Mutations in a nanobody modelled against ribosomal protein YlxQ

The nanobody covers a mostly helical surface of ribosomal protein YlxQ from Eubacteriales, formed by residues near both ends of the target chain. Leucine, alanine and valine side chains lie there among charged and polar ones. All structures and binding changes described here are computational predictions rather than experimental observations.

Target sequence: MVDSKISNLLGLAMRAGNIVSGEETCKKELKKSLYLVIVAEDASNNTKKVFSDKCSYYNVPLKFMGTKDALGHCIGKTSRATIGIKDKKLATVLLNCMNHIDICP

Starting nanobody: EVQLVESGGGLVQTGGSLRLSCTASGSISSLVVLGWYRQVPGTQYELVAGIFSRGSTGYEDSVKGRFTISRDNAKNTLYLQMNSLKPEDTGMYYCAGISEGSPDFSWGQGTQVTVSS

Predicted starting complex, target first:
Amino acid sequence: MVDSKISNLLGLAMRAGNIVSGEETCKKELKKSLYLVIVAEDASNNTKKVFSDKCSYYNVPLKFMGTKDALGHCIGKTSRATIGIKDKKLATVLLNCMNHIDICP
Amino acid sequence: EVQLVESGGGLVQTGGSLRLSCTASGSISSLVVLGWYRQVPGTQYELVAGIFSRGSTGYEDSVKGRFTISRDNAKNTLYLQMNSLKPEDTGMYYCAGISEGSPDFSWGQGTQVTVSS
Repeated sequence: MVDSKISNLLGLAMRAGNIVSGEETCKKELKKSLYLVIVAEDASNNTKKVFSDKCSYYNVPLKFMGTKDALGHCIGKTSRATIGIKDKKLATVLLNCMNHIDICP
Repeated sequence: EVQLVESGGGLVQTGGSLRLSCTASGSISSLVVLGWYRQVPGTQYELVAGIFSRGSTGYEDSVKGRFTISRDNAKNTLYLQMNSLKPEDTGMYYCAGISEGSPDFSWGQGTQVTVSS
């Protein structure tokens, strides 16, 4: 369920140090360094609620996309419920990709 | 619209080096991500290396320590220095980039790299 263009961008961003992953890390970084939070669609209701509330409070875009396994795979990790994007321009590109139906080559 | 043109590919023996260049028709500083992809015919594209507008870089694990991506904004050129080349590095190498407002990557036509044993 993760588009190949988005998957490639996430993988590169992780290798370049522009991504954090994991619920606790994303919560810590949210107000100071995150420009987009992506939460897996199969994340727990508690996780979804926590990030919905915090992202709304700090005015950080939040998107639900993929499964925990798919998100983990994109960034070269095992299952991950949440990932945070530390680069504003990358976040904008990712949001544009997620908001357009005809995104991938 | 940015157009990308690759050069510098060729035939090289195992252990050799090549330097690929990618020249942009517009400003490469407007691209959020610039990178190199490679493909062996009949396979999917593999991301090799990328560089972000703020200068951070990322590499695919199999090339880390052997390849170095860099850019020269004044020359509108992206580089990939490839050292300690292996036969598995053989493929068509593409320069690609994406801007903040674009839904799609801009792609070059590719340059062939062949590493012989």

Numbering runs sequentially along each chain and follows no antibody scheme. Mutations are always in the nanobody. Each mutant is made from, and compared with, the reference, meaning the best design so far, initially the starting nanobody.

The first mutant changes Gly58 to Trp in CDR2, where the glycine only grazes target Leu12, Arg15 and Ala16. It ranks worse, and the model finds no reliable binding pose. A glycine this close to the target may leave too little room for an indole ring.

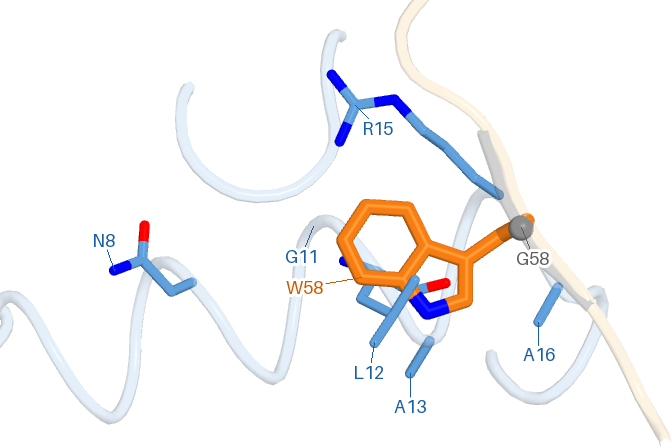
Gly58 to Trp, overlaid on the reference pose near target Leu12, Arg15 and Ala16, with the old side chain gray, the new one orange and target residues blue. In every panel, a dashed line is a polar contact in that particular model; only those that persist from model to model count as bonds in the text.

Val32 to Trp in CDR1 is paired with Phe52 to Ile in CDR2. The valine rests against target Lys89 and Val93, and the phenylalanine against target Leu12, Ala13, Ala16 and Leu90. Predicted affinity decreases, and the pose becomes uncertain. Crowding at position 32 or loss of the broad ring at 52 could each be responsible.

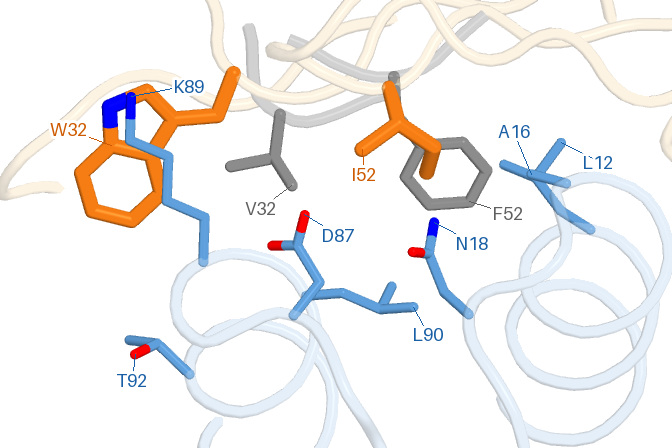
Val32 to Trp and Phe52 to Ile, with target Leu12, Ala16, Lys89 and Leu90.

Gly58 to Tyr places a phenol where the glycine skims target Leu12, Arg15 and Ala16. The mutant underperforms in silico and cannot be placed with confidence. This smaller, more polar ring may still be too bulky.

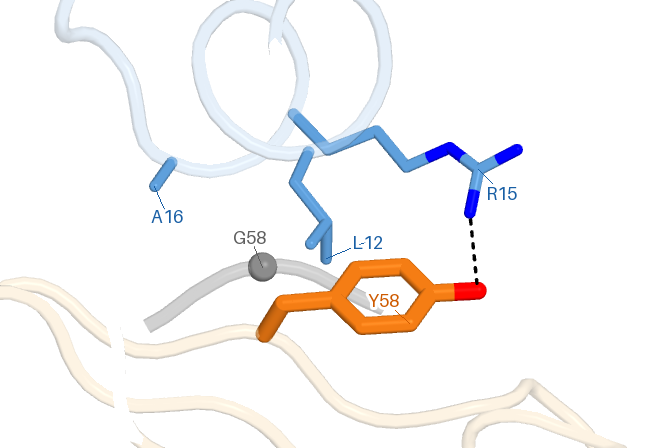
Gly58 to Tyr, with target Leu12, Arg15 and Ala16.

Gly58 to Met puts a flexible, unbranched side chain beside the same target residues. The modelled interface deteriorates, with no dependable pose. Flexibility apparently does not make up for the added volume.

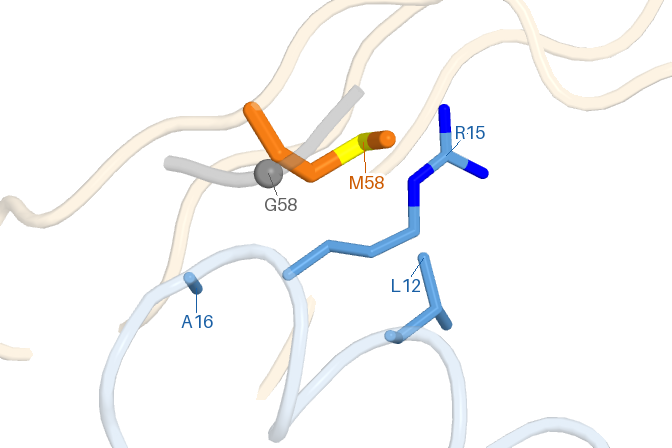
Gly58 to Met, beside target Leu12, Arg15 and Ala16.

Phe52 to Tyr adds a hydroxyl to the ring lying on target Leu12, Ala13, Ala16 and Leu90, while Gly58 to Asn alters the light contact nearby. The pair ranks worse and yields no trustworthy pose. Burying a hydroxyl among nonpolar groups can be costly, but the change at 58 could suffice to explain the result.

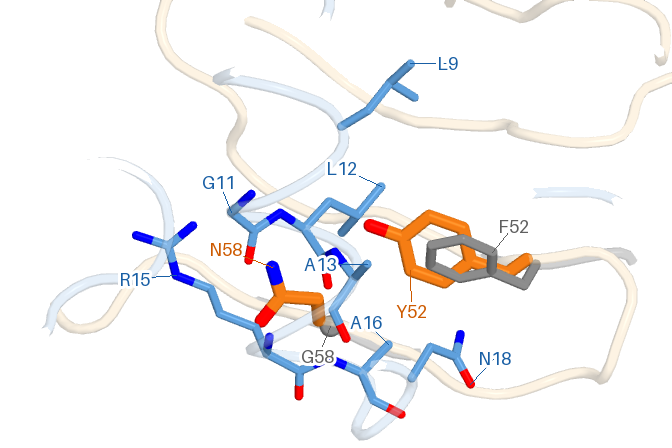
Phe52 to Tyr and Gly58 to Asn, overlaid on the reference pose near target Leu12, Ala13, Arg15 and Ala16.

Ser53 to Pro, at a CDR2 residue that brushes target Lys89, accompanies Gly58 to Glu, near target Arg15. Predicted affinity falls, and the placement is unreliable. Glutamate might complement the arginine, yet every mutant replacing Gly58 fares poorly, suggesting that the site needs glycine's small size or backbone freedom. The proline may also contribute.

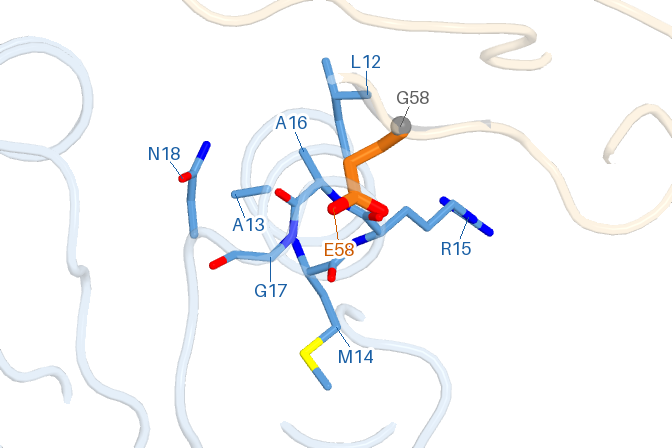
Gly58 to Glu, overlaid on the reference pose near target Leu12, Arg15 and Ala16.

In CDR3, Pro103 to Thr replaces a residue whose backbone hydrogen-bonds to target Lys5. This mutant outperforms the reference in silico and takes its place. Threonine keeps that bond and also packs against target Asn96 and His100, while nanobody Glu100 gains contact with target Lys89. Removing the proline ring may let the loop settle closer, with a small polar side chain suited to these polar neighbours.

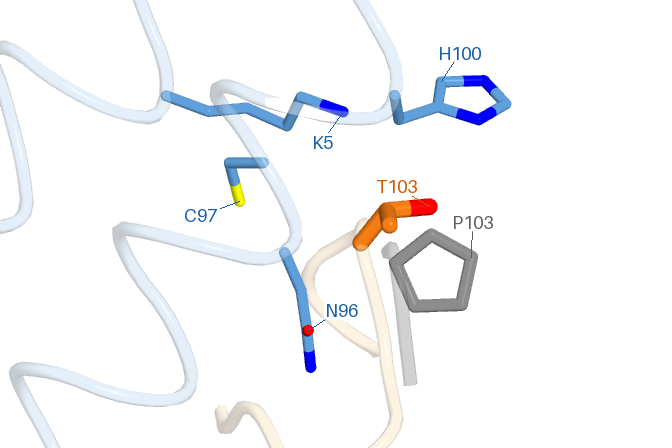
Pro103 to Thr, with target Lys5, Asn96, Cys97 and His100.

Ile98 to Leu rearranges the branching of a CDR3 side chain that sits on target Val93. The mutant ranks worse. Leucine meets target Leu9 instead, and nanobody Ser29 and Ser53 gain contacts with target Lys89. However, nanobody Glu100 loses its backbone bond to target Asn96, and Thr103 loses its packing on target Asn96 and His100. Isoleucine's shape seems to help position the loop.

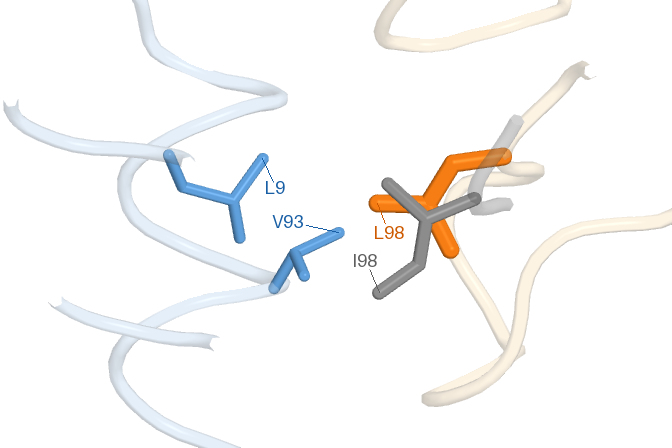
Ile98 to Leu, with target Leu9 and Val93.

Ser56 to Glu changes a CDR2 residue that hydrogen-bonds to target Asn18. Predicted affinity is essentially unchanged, and the reference stays. The glutamate lacks that bond and lies near the like charge of target Asp87. Both would seem unfavorable, so the contacts do not explain the tolerance.

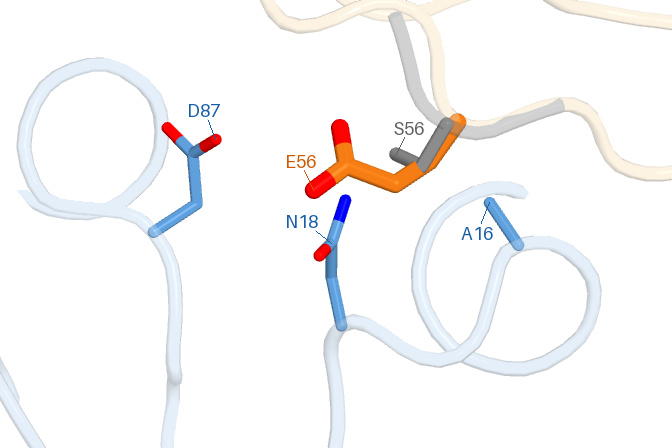
Ser56 to Glu, with target Ala16, Asn18 and Asp87.

Gly50 to His introduces a ring at a CDR2 position in faint contact with target Leu12. The mutant ranks far worse, and no credible pose emerges. The imidazole probably intrudes on space occupied by the target leucine.

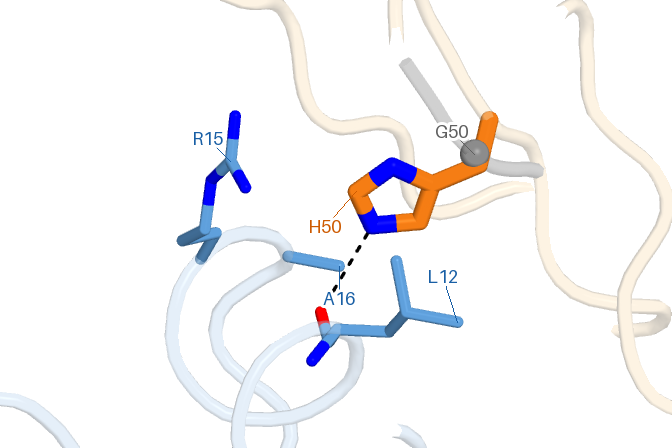
Gly50 to His, with target Leu12, Arg15 and Ala16.

Ser53 to Pro, beside target Lys89, is now combined with Asp104 to Thr, at a CDR3 residue forming a salt bridge with target Lys5. The modelled interface deteriorates. Proline packs on target Asp87 and Lys89, but threonine merely brushes target Ile103. Nanobody Tyr37, Ser56 and Ser102 gain contacts, whereas the backbone bonds from nanobody Glu100 to target Asn96 and from nanobody Thr103 to target Lys5 disappear. Losing the salt bridge may unsettle CDR3, although neither mutation is tested alone.

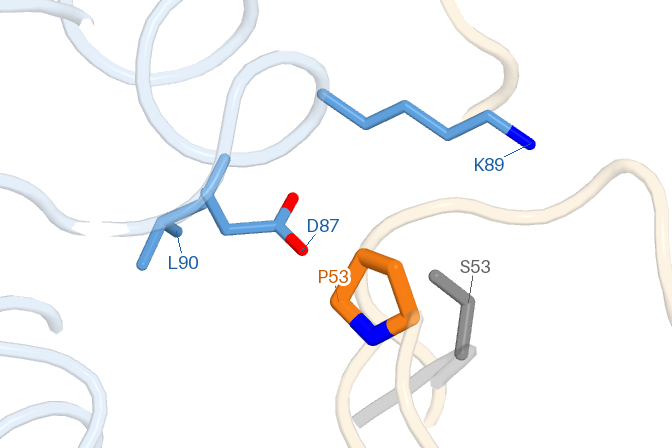
Ser53 to Pro, with target Asp87, Lys89 and Leu90.

Val32 to Gln makes the residue resting on target Lys89 and Val93 longer and polar. Predicted affinity decreases sharply, leaving the pose undetermined. Together with the earlier tryptophan mutant, this suggests a site suited to a compact hydrophobic side chain.

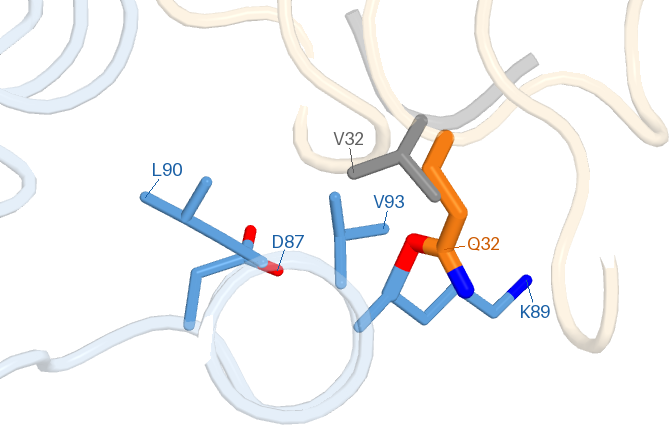
Val32 to Gln, with target Lys89, Leu90 and Val93.

Arg54 to Asn shortens a CDR2 side chain that only grazes target Asp87. The modelled interface improves, and this mutant becomes the reference, retaining Thr103. Asparagine hydrogen-bonds to both target Asn18 and Asp87. Its short amide, able to donate and accept, probably fits these loop residues better than the long arginine, despite arginine's complementary charge.

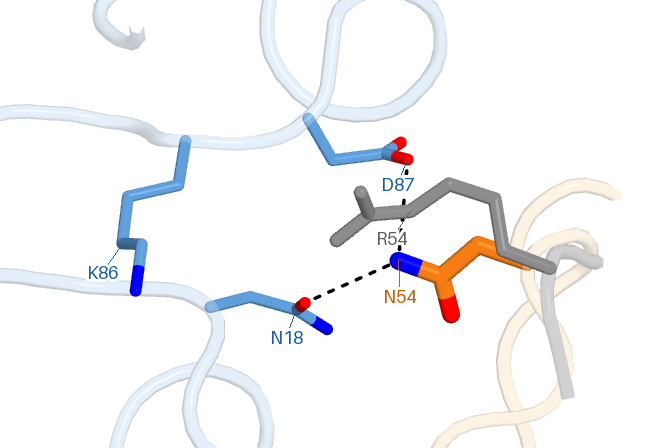
Arg54 to Asn, with target Asn18, Lys86 and Asp87.

Leu34 to Met alters a CDR1 residue with no persistent target contact. It ranks about level with the reference and is not kept. Methionine also stays clear of the target, which may explain the tolerance, though nanobody Val32 loses a contact with target Leu90.

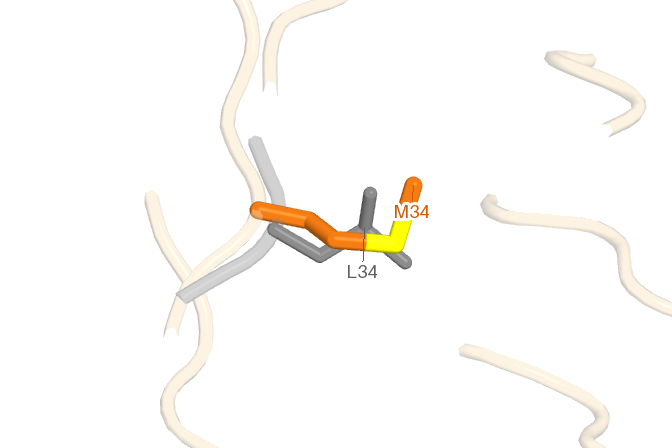
Leu34 to Met, with no target residue close enough to draw.

Phe52 to Glu and Tyr59 to Leu together change the ring on target Leu12, Ala13, Ala16 and Leu90 and a CDR2 residue whose backbone bonds to target Arg15. The mutant underperforms badly in silico and has no convincing pose. A carboxylate on the hydrophobic patch is a plausible cause, but the leucine's share is unknown.

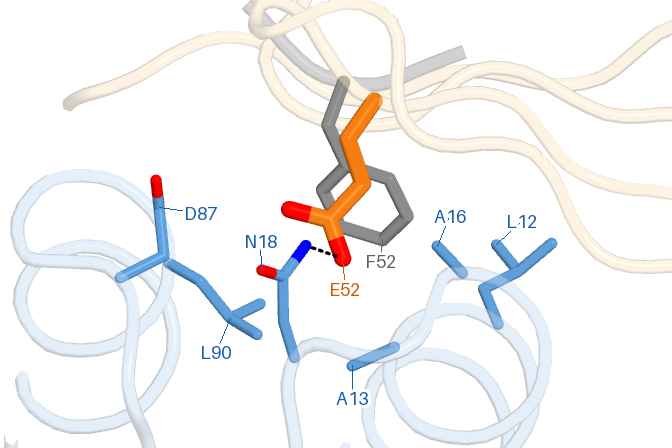
Phe52 to Glu, with target Leu12, Ala13, Ala16 and Leu90.

Tyr59 to Ser, at the same backbone contact with target Arg15, comes with Phe105 to Leu, at a CDR3 residue packed against target Lys5 and Leu9. The combination ranks far worse. Serine preserves the backbone bond, while leucine makes no lasting target contact. This points toward the lost phenylalanine packing, though Tyr59 could also support the nanobody's own structure.

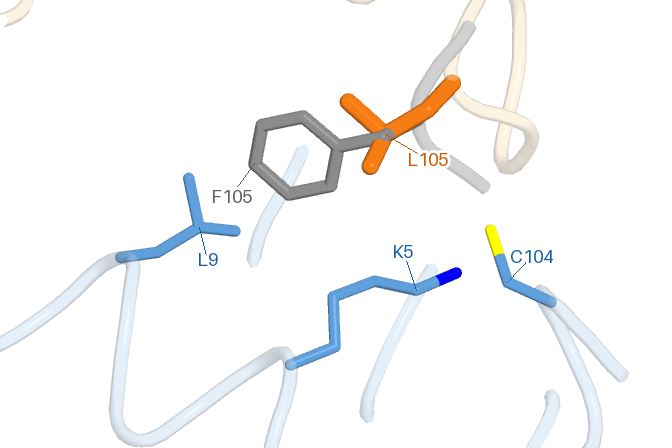
Phe105 to Leu, with target Lys5, Leu9 and Cys104.

Ser99 to Asn and Asp104 to Phe change CDR3 residues that respectively skim target Val93 and pair with target Lys5. Predicted affinity decreases. Asparagine remains marginal, and phenylalanine lies against target Asp102. Both mutants lacking Asp104 do worse, consistent with a useful salt bridge, although each carries a second mutation.

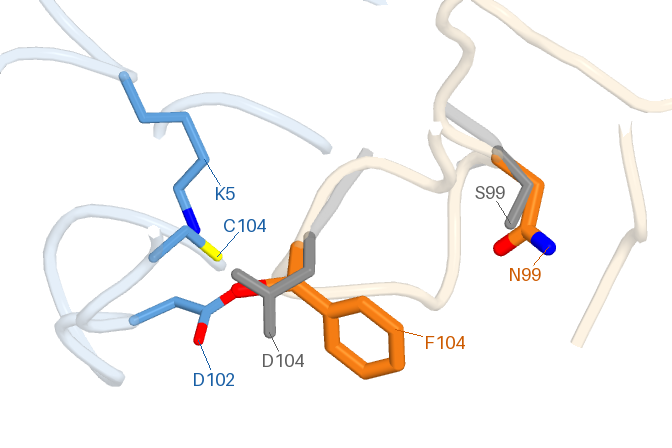
Ser99 to Asn and Asp104 to Phe, with target Lys5, Asp102 and Cys104.

Val33 to Leu in CDR1 and Ile98 to Phe enlarge side chains that contact target Leu9 and Val93, respectively. The modelled interface deteriorates markedly. Leucine now meets target Leu12, phenylalanine reaches target Val93 and Cys97, and nanobody Leu47 gains target Asn8. Meanwhile nanobody Val32, Glu100 and Thr103 lose contacts with target Leu90, Lys89 and Lys5, respectively. The combined bulk may displace neighbours that already fit.

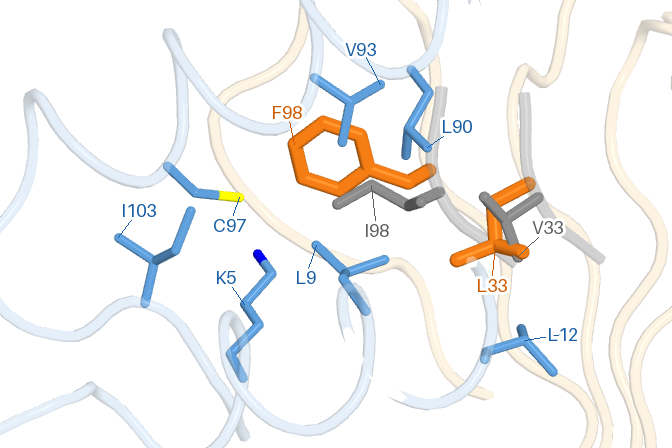
Val33 to Leu and Ile98 to Phe, with target Leu9, Leu12, Val93 and Cys97.

Leu31 to Phe, at a CDR1 position without sustained target contact, is paired with Thr57 to Ile, at a CDR2 position grazing target Arg15 and Ala16. The mutant ranks better and becomes the reference. Neither residue gains contacts, and nanobody Tyr59 loses its backbone bond to target Arg15. The contacts do not account for the gain, which cannot be assigned to either mutation.

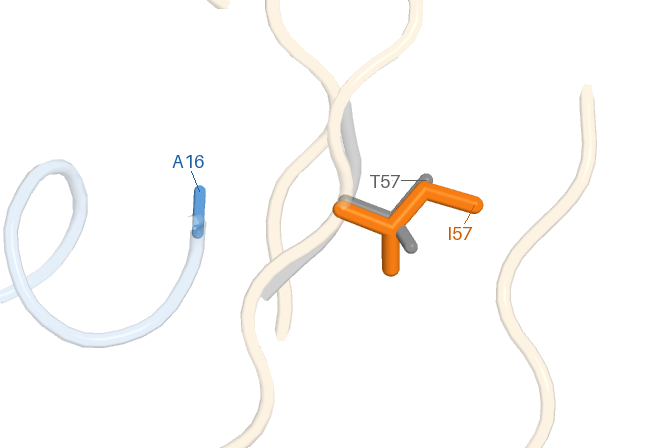
Thr57 to Ile, with target Ala16.

This last reference is the best design overall, carrying Leu31 to Phe, Arg54 to Asn, Thr57 to Ile and Pro103 to Thr. It ranks far better than the starting nanobody, and its interface is predicted with confidence.

Final nanobody: EVQLVESGGGLVQTGGSLRLSCTASGSISSFVVLGWYRQVPGTQYELVAGIFSNGSIGYEDSVKGRFTISRDNAKNTLYLQMNSLKPEDTGMYYCAGISEGSTDFSWGQGTQVTVSS

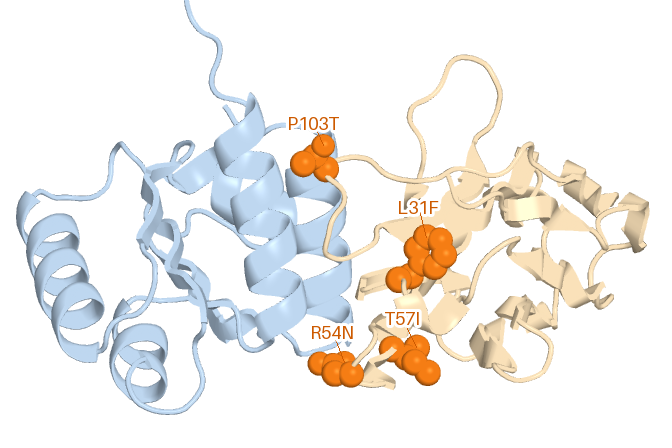
The final complex, with the target pale blue, the nanobody pale orange and side chains that differ from the start as orange spheres.

The predictions favor a binder that covers the target's hydrophobic centre with closely fitted side chains. Nanobody Phe52 spans target Leu12, Ala13, Ala16 and Leu90, and Phe105 lies on target Lys5 and Leu9, although evidence for needing these rings comes from double mutants. Branched aliphatic residues complete the patch, with nanobody Val32 and Ile98 on target Val93, and Val33 and Leu47 on target Leu12.

Around the rim, the model favors short polar residues: nanobody Asn54 for target Asn18 and Asp87, and Thr103 for target Asn96 and His100. Acidic nanobody Asp104 and Glu60 pair with target Lys5 and Arg15, respectively, though Glu60 is untested, and CDR3 backbone bonds reach target Lys5 and Asn96. The predictions argue against replacing nanobody Gly50 or Gly58 with larger residues, putting bulk or polarity at 32, reshaping Ile98, or giving up the aromatic rings and the acid at 104.